# A minibinder for a nuclear transport factor 2 family protein

The target is a nuclear transport factor 2 family protein from Gammaproteobacteria.

Target sequence: MLKALTSFILLLASTAAYAQASDKIIIDLPSLKKSNWSEQELNNARIITDFVQNIMNNHDFDYVLTHYNDSSYIQHNRNLPDKITGLVGFLQEFVEEYPDYTYDVKHIYVDGDYVIFHSHATLNAEDRGNDEKGMNIIDKWRL

Starting binder sequence: RKIEQLEITASFSDNPDVTITFYADDDDDDPVVFFENVPNDKKKAWFTFFKYLAKYLLSSFISH

Backbone model:
């Protein structure tokens, strides 16, 4: 019976760890999109959502470096710093101090090639959902 | 696909009178920062975060 009890405890611990690994801020684009967006407008919002989700919420900096890069003109000037590489370098250090930093995207506005995100940003997990903590962010993008 | 971030505006939720605005500036590699009287150490992390975010995001990059 002791061996069976040990296996039960390990299974519960594994389940709890799995649940914690899935407890992320996920941008819910299906609920944020508007029915009047064109196919291109939806695709524009999807691209910005993918970038923000991976860099601000997943902290998947390898994904960001693989799927997003600086201007195609980098090869013409070897002395210019790579802007996405520089940002990732900073955020890799930042996430060591603030491993729970996130953007909770509240609204998305799209008009043609322009996309605006309204987000609530927090550094600590306990501040999430608290409108008196963190920062309110407006980001303007063009694709 | 080419992506440009044109502007970032951020305000502290507990003091919305304190606002940080960054937008593209052709004359400077560093963003223009409007930041008045925020000596609070707990807000230093946010200032550093947006300074670097704006420095690297207020430019063009390409999605694959």
């Amino acid at each position: 019976m002791l061996k069976a009890l040990t296996s039960f405890i390990l299974l519960l611990a594994s389940t709890a760890a799995y649940a914690q690994a899935s407890d992320k801020i996920i941008i819910d684009l299906p609920s944020l999109k508007k029915s009047n967006w064109s196919e291109q407008e939806l695709n524009n919002a999807r691209i910005i959502t993918d970038f923000v989700q991976n860099i601000m919420n997943n902290h998947d900096f390898d994904y960001v470096l693989t799927h997003y890069n600086d201007s195609s003109y980098i090869q013409h000037n070897r002395n210019l710093p790579d802007k996405i590489t520089g940002l990732v370098g900073f955020l890799q250090e930042f996430v060591e101090e603030y491993p729970d930093y996130t953007y909770d995207v509240k609204h998305i506005y799209v008009d043609g090639d322009y996309v605006i995100f309204h987000s609530h940003a927090t550094l600590n997990a306990e501040d999430r959902g608290n409108d008196e903590k963190g920062m309110n962010i407006i980001d303007k993008w063009r694709l | 696909r080419k992506i440009e971030q044109l502007e970032i505006t951020a305000s502290f939720s507990d003091n919305p009178d304190v606002t940080i605005t960054f937008y593209a500036d052709d004359d400077d590699d560093d963003p223009v920062v409007f930041f008045e009287n925020v000596p609070n150490d707990k807000k230093k992390a946010w200032f550093t975060f947006f300074k670097y975010l704006a420095k690297y995001l207020l430019s063009s990059f390409i999605s694959h």

All structures and binding effects here are computed predictions, not measurements.

## The binder's first strand and tail

The first variant changes binder Gln5 to Tyr, Leu6 to Trp and Phe61 to Met. In the strand, Gln5 hydrogen-bonds to target Asp139, and Leu6 lies against target Tyr114, Lys140 and Arg142. In the tail, Phe61 touches target Phe51, Tyr68, Ile84 and Trp141.

Once these edits are made, the binder is predicted to grip about as tightly as the starting design, which remains the running best. Met61 has no lasting contact, but Trp6 reaches target Phe51, Trp141 and Asp139, and Tyr5 pairs with the backbone of target Arg142. Gains and losses may cancel.

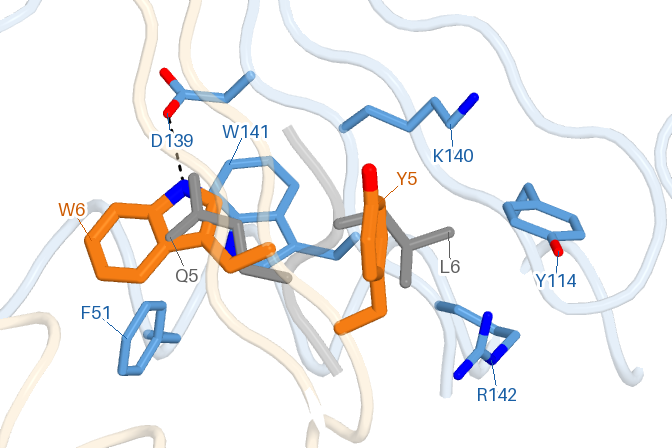
Binder Leu6 to Trp and Gln5 to Tyr near target Phe51, Trp141 and Arg142, with old side chains gray, new ones orange and target residues blue. Throughout, dashed lines are the polar contacts of just the one model drawn; only those that persist from model to model count as bonds in the text.

The next variant changes binder Leu6 to Met, Phe61 to Tyr and Glu7 to Asp, where Glu7 pairs with the backbone of target Lys140. These edits probably impair binding, going by the prediction. Met6 touches target Lys140 and Trp141, and Asp7 gains a salt bridge to that lysine, but Tyr61 only grazes target Arg142. Since losing Phe61's contacts is tolerated in the first variant, the strand edits may share the blame.

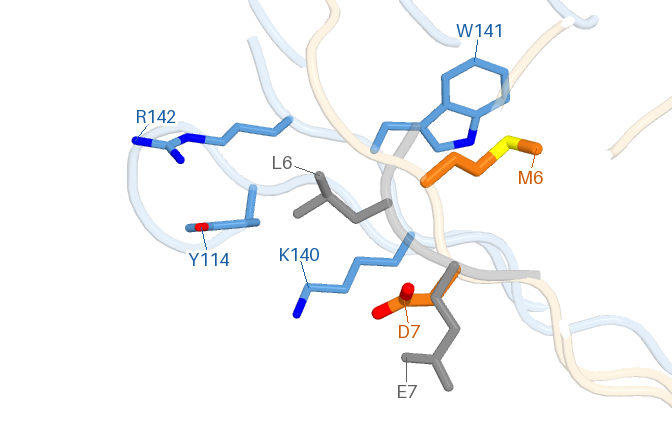
Binder Leu6 to Met and Glu7 to Asp beside target Lys140 and Trp141.

## The binder's helix and the strand pairing

In the helix, binder Ala45 to Glu comes with Phe49 to Asp. Ala45 touches target Tyr98, while Phe49 sits among target Met56, Leu91, Phe94, Tyr101 and Tyr103. It would seem that these edits leave predicted affinity far lower. The binder cannot be placed reliably. A likely cause is the cost of burying a carboxylate among nonpolar side chains, though neither edit is tested alone.

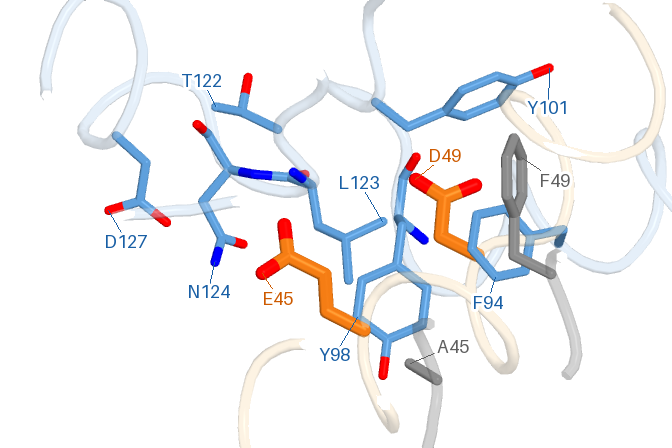
Binder Phe49 to Asp and Ala45 to Glu, overlaid on the earlier pose near target Phe94, Tyr98 and Tyr101.

Binder Glu4 to Asn and Ala10 to Arg both alter the strand. Glu4 makes a backbone hydrogen bond and a salt bridge with target Arg142, and Ala10 lightly brushes target Met135, Asn136 and Ile137. For the modelled complex, this variant is a strongly affinity-reducing change. No trustworthy arrangement emerges, perhaps because a long, charged arginine fits poorly where alanine lies along the target's strand.

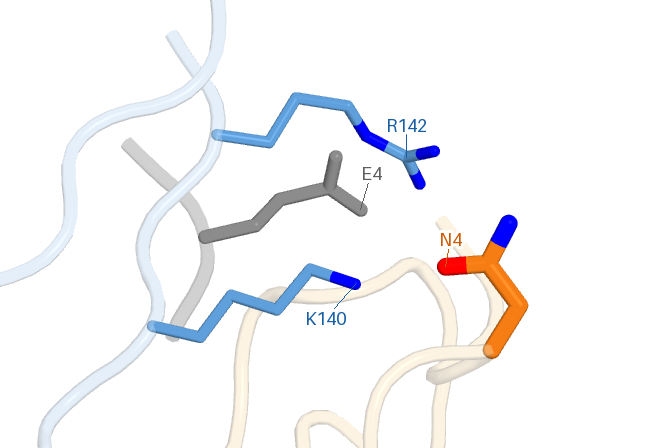
Binder Glu4 to Asn, overlaid on the earlier pose beside target Lys140 and Arg142.

Another variant changes binder Asp14 to Val and Tyr56 to Leu. Loop residue Asp14 grazes target Glu132, and helix residue Tyr56 covers target Lys83, Gly86 and Leu87. When it comes to this pair, predicted binding gets much worse. The model is too uncertain to show new contacts, but losing the broad aromatic ring is a plausible cause.

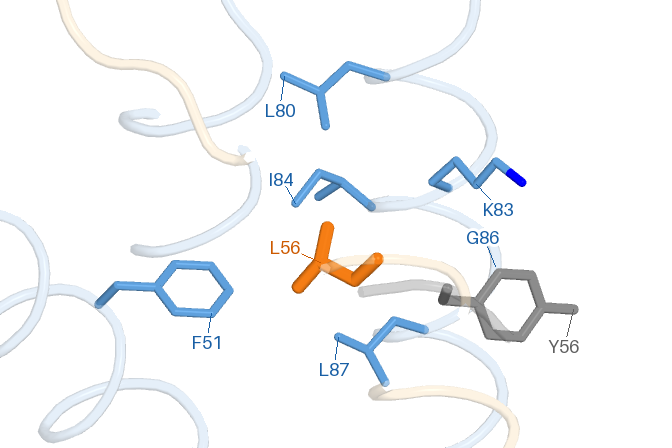
Binder Tyr56 to Leu near target Lys83, Gly86 and Leu87.

## The binder's loops and adjoining strand

Binder Ser13 to Pro is paired with Ile62 to Arg. Ser13 hydrogen-bonds to target Lys133, Gly134 and Asn136, whereas Ile62 hardly meets the target. Upon these edits, the complex is expected to form about as readily as with the running best. Pro13 rests against target Asp131 and Glu132, and Arg62 stays peripheral. The serine's hydrogen bonds appear dispensable, possibly because water can replace them.

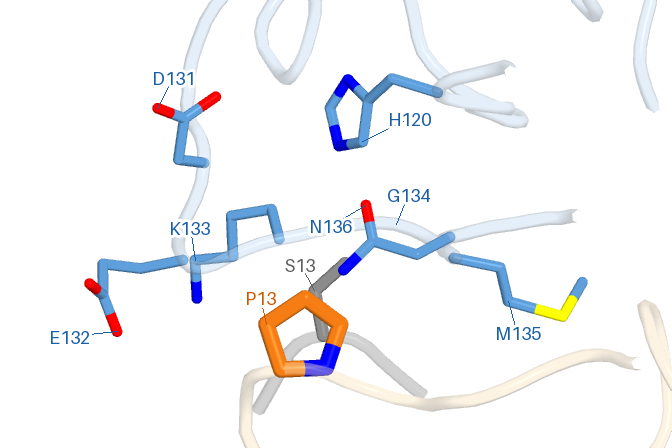
Binder Ser13 to Pro beside target Asp131, Glu132, Lys133 and Gly134.

Next come binder Glu4 to Val, Asp14 to Asn and Phe61 to Ile, at positions that face target Arg142, Glu132 and the Phe51 patch respectively. With these made, the binder is predicted to hold on about as tightly as the running best. The pose shifts, and Ile61 meets target Tyr73. Val4 loses the salt bridge but keeps the backbone bond. Position 4 thus seems not to need its charge, which adds to the suspicion on Ala10 to Arg earlier.

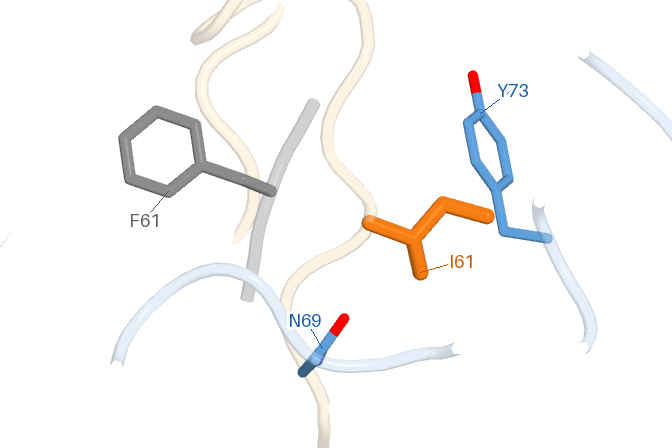
Binder Phe61 to Ile near target Asn69 and Tyr73, with the old binder overlaid on the new pose.

Consider binder Ile3 to Val with Thr9 to Ile. Ile3 touches target Ile47, Tyr68 and Trp141, and Thr9 pairs with the backbone of target Ile138. These edits probably make no difference to modelled binding. Val3 keeps only the tryptophan contact, while Ile9 preserves the pairing, as might be expected of a bond that uses no side-chain atoms.

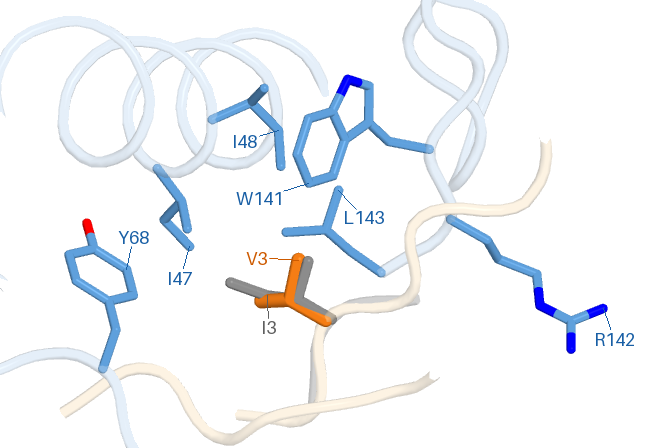
Binder Ile3 to Val near target Ile47, Tyr68 and Trp141.

## The helix face and the target's strand edge

Binder Phe49 to Trp and Tyr52 to Leu replace two rings, the first in the target's cluster around Phe94 and the second on target Phe90. It would seem that predicted affinity stays about where it was. Trp49 touches target Phe90 and Phe94, and Leu52 still reaches Phe90. Other sizeable nonpolar side chains apparently serve here.

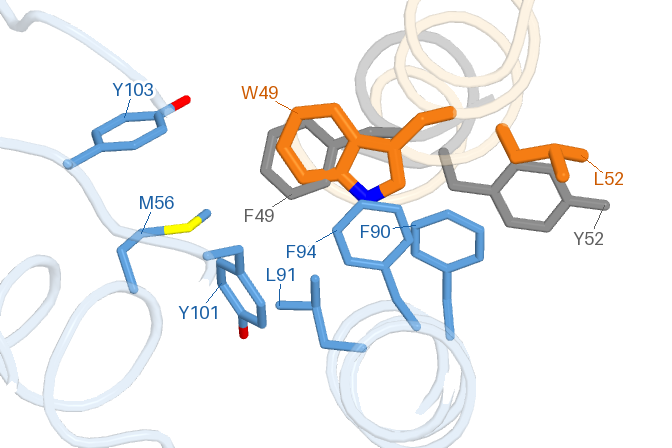
Binder Phe49 to Trp and Tyr52 to Leu near target Phe90, Leu91 and Phe94.

Still on the starting design, a variant changes binder Gln5 to Glu, Thr9 to Val and Ala45 to Lys. Gln5 contacts target Asp139 and Trp141, Thr9 pairs with target Ile138, and Ala45 touches target Tyr98. For the complex, this is predicted to be an affinity-enhancing change, and all three edits enter the running best.

Glu5 forms a backbone bond and a salt bridge with target Arg142, Val9 keeps its pairing, and Lys45 touches target Phe94 and bridges to Glu97. Binder Arg1 and Glu7 also gain salt bridges, to target Asp113 and Lys140 respectively. Better charge matching is a reasonable explanation, although no single edit can take the credit.

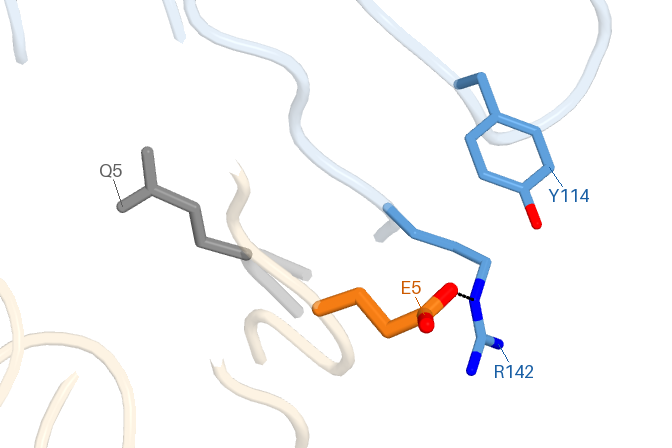
Binder Gln5 to Glu near target Tyr114 and Arg142, with the old binder overlaid on the new pose.

On this background come binder Ile3 to Val, Phe50 to Leu and Tyr52 to Gly. Ile3 now touches target Trp141 and Leu143, Phe50 meets target Ile137, and Tyr52 covers target Gly86, Leu87 and Phe90. As for this trio, predicted binding gets worse. Val3 keeps its partners, but Leu50 and Gly52 scarcely reach theirs, so lost helix packing is the likelier cause.

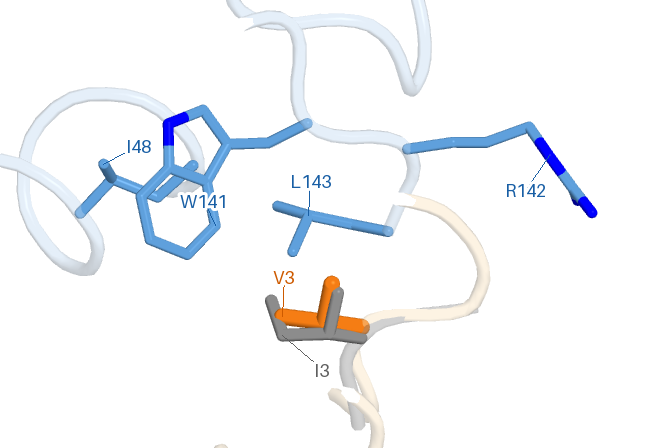
Binder Ile3 to Val near target Trp141 and Leu143.

Binder Tyr52 to Gly is then combined with Tyr56 to Phe. In the running best, Tyr56 lies against target Phe51, Leu65 and Leu87 and hydrogen-bonds to the backbone of target Val64 and Tyr68. Upon these edits, the complex is expected to form less readily. Phe56 retains nonpolar contacts but no hydrogen bonds, and Gly52 only skims target Leu87. Either loss could matter, and glycine also tends to destabilize helices.

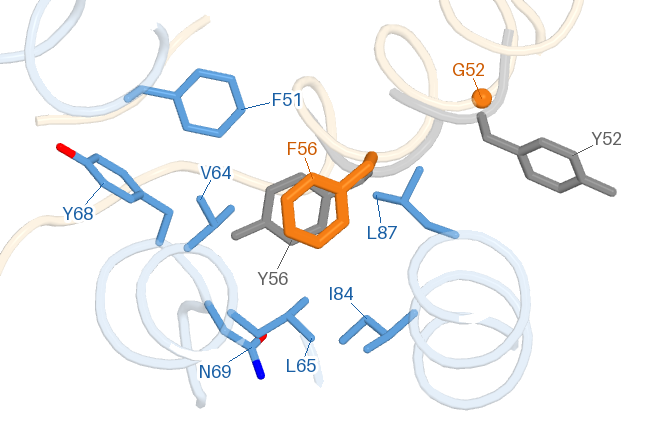
Binder Tyr56 to Phe and Tyr52 to Gly near target Val64, Leu65, Tyr68 and Leu87.

Now take binder Ser13 to Ala with Leu53 to Phe. Ser13 hydrogen-bonds to target Asp131, Lys133, Gly134 and Asn136, and Leu53 touches target Phe51. Once both edits are made, the binder is predicted to grip more tightly than the running best, and both are carried forward.

Ala13 keeps the backbone bond to target Gly134 and still lies against Glu132 and Lys133. Phe53 spans target Phe51 and Leu87. The larger ring may fill the space between those helical residues better, though its effect is not separated from the alanine's.

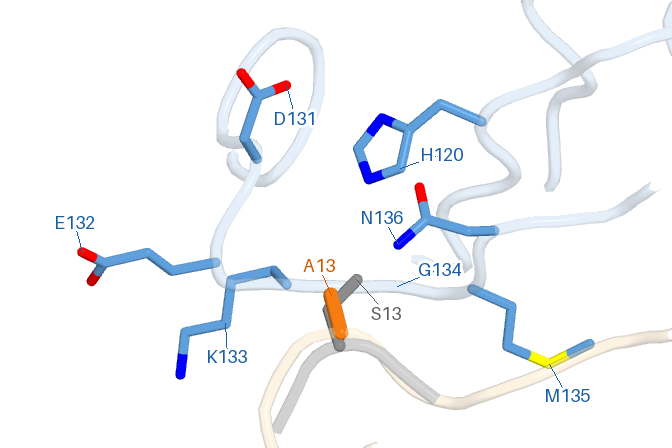
Binder Ser13 to Ala beside target Glu132, Lys133 and Gly134.

## Along the binder's strand and the end of its helix

Binder Glu7 to Asp is joined by Ser59 to Glu. Glu7 has a backbone bond and a salt bridge with target Lys140, and Ser59 hydrogen-bonds to target Lys83. These edits probably impair binding severely, according to the prediction. Yet Asp7 keeps the same interactions, and Glu59 gains a salt bridge to target Lys83. These contacts do not explain the drop.

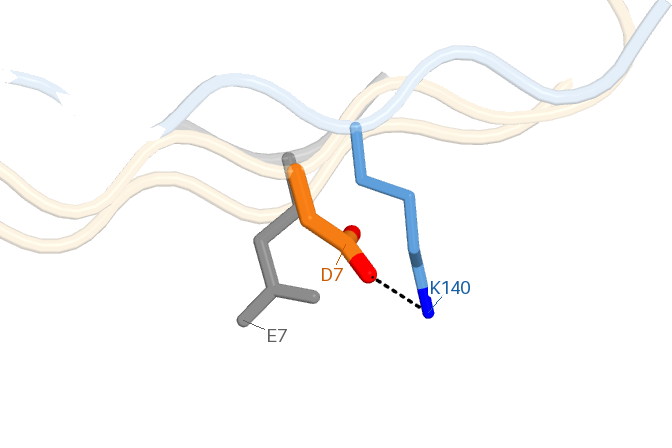
Binder Glu7 to Asp beside target Lys140.

Binder Lys2 to Ile and Phe12 to Leu lie at opposite ends of the strand. Lys2, in the loop just before it, grazes target Arg142 and Leu143, while Phe12 rests on target Met135. It would seem that these edits leave computed affinity much lower. No dependable pose is found. The ring at position 12 may anchor its end of the strand, but an effect of losing the lysine cannot be excluded.

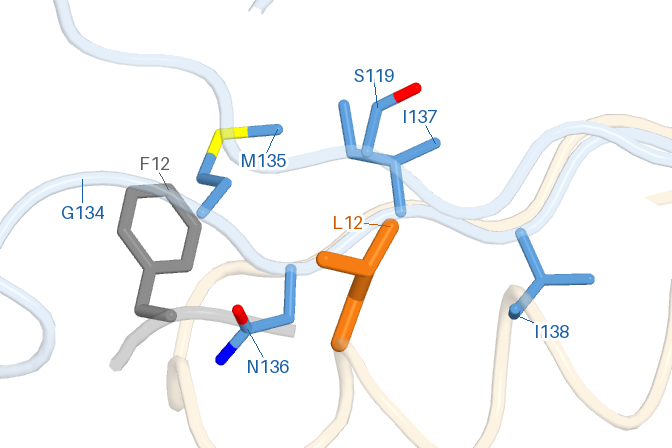
Binder Phe12 to Leu, overlaid on the earlier pose near target Met135 and Ile137.

Another variant changes binder Tyr56 to Phe and Ser60 to Leu. Tyr56 hydrogen-bonds to the backbone of target Tyr68, and Ser60 to target Asp70 and Lys83. For the modelled complex, this is an affinity-reducing change. Phe56 finds a broad nonpolar patch, including target Ile55, Val64 and Val88, but Leu60 makes only glancing contact and those hydrogen bonds disappear. They may help position the helix in a way that extra packing cannot.

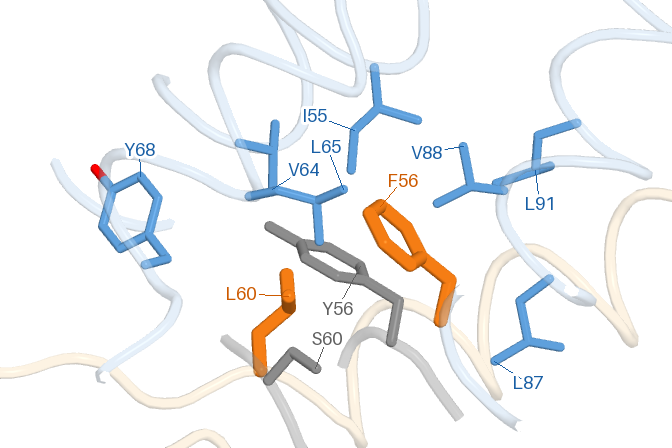
Binder Tyr56 to Phe and Ser60 to Leu near target Val64, Leu65 and Tyr68, with the old binder overlaid on the new pose.

Binder Glu7 to Asp, Tyr52 to Gly and Leu57 to Thr are made together. Glu7 bridges to target Lys140, Tyr52 covers target Lys83, Gly86 and Leu87, and Leu57 touches target Phe51 and Trp141. When it comes to this combination, predicted binding gets far worse. Asp7 and Thr57 keep their partners, while Gly52 almost loses contact. Lost packing and a more polar residue against aromatic rings may both contribute, and the shorter acid at position 7 is again a suspect.

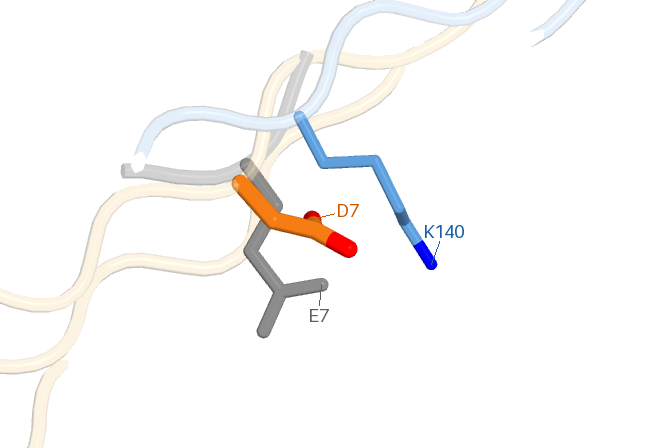
Binder Glu7 to Asp next to target Lys140.

## What the target wants from a binder

The best design overall carries Gln5 to Glu, Thr9 to Val, Ser13 to Ala, Ala45 to Lys and Leu53 to Phe. It is predicted to bind far better than the start, with a confidently modelled interface.

Final sequence: RKIEELEIVASFADNPDVTITFYADDDDDDPVVFFENVPNDKKKKWFTFFKYFAKYLLSSFISH

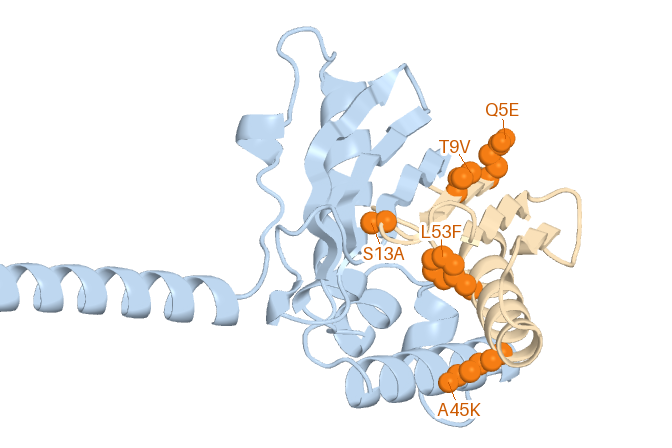
The whole final complex, with the target pale blue, the binder pale orange and side chains that differ from the start as orange spheres.

The predictions favor a binder strand whose backbone pairs with target Asn136, Ile138, Lys140 and Arg142. Glutamates at binder positions 5 and 7 complement that arginine and lysine, while binder Ala10 and Phe12 meet target Ile137 and Met135. Binder positions 3, 4, 9, 13 and 61 appear more forgiving.

On the binder's helix, they favor large nonpolar or aromatic side chains at 49, 52, 53 and 57, facing target Phe51, Leu87, Phe90 and Trp141. Binder Tyr56, Ser59 and Ser60 add hydrogen bonds near the helix's end.

The predictions argue against an acid at binder position 49, arginine at 10, glycine at 52, aspartate at 7, and replacing Phe12 or Tyr56, although each warning rests on variants with several edits. An added salt bridge or wider packing does not by itself assure better predicted binding.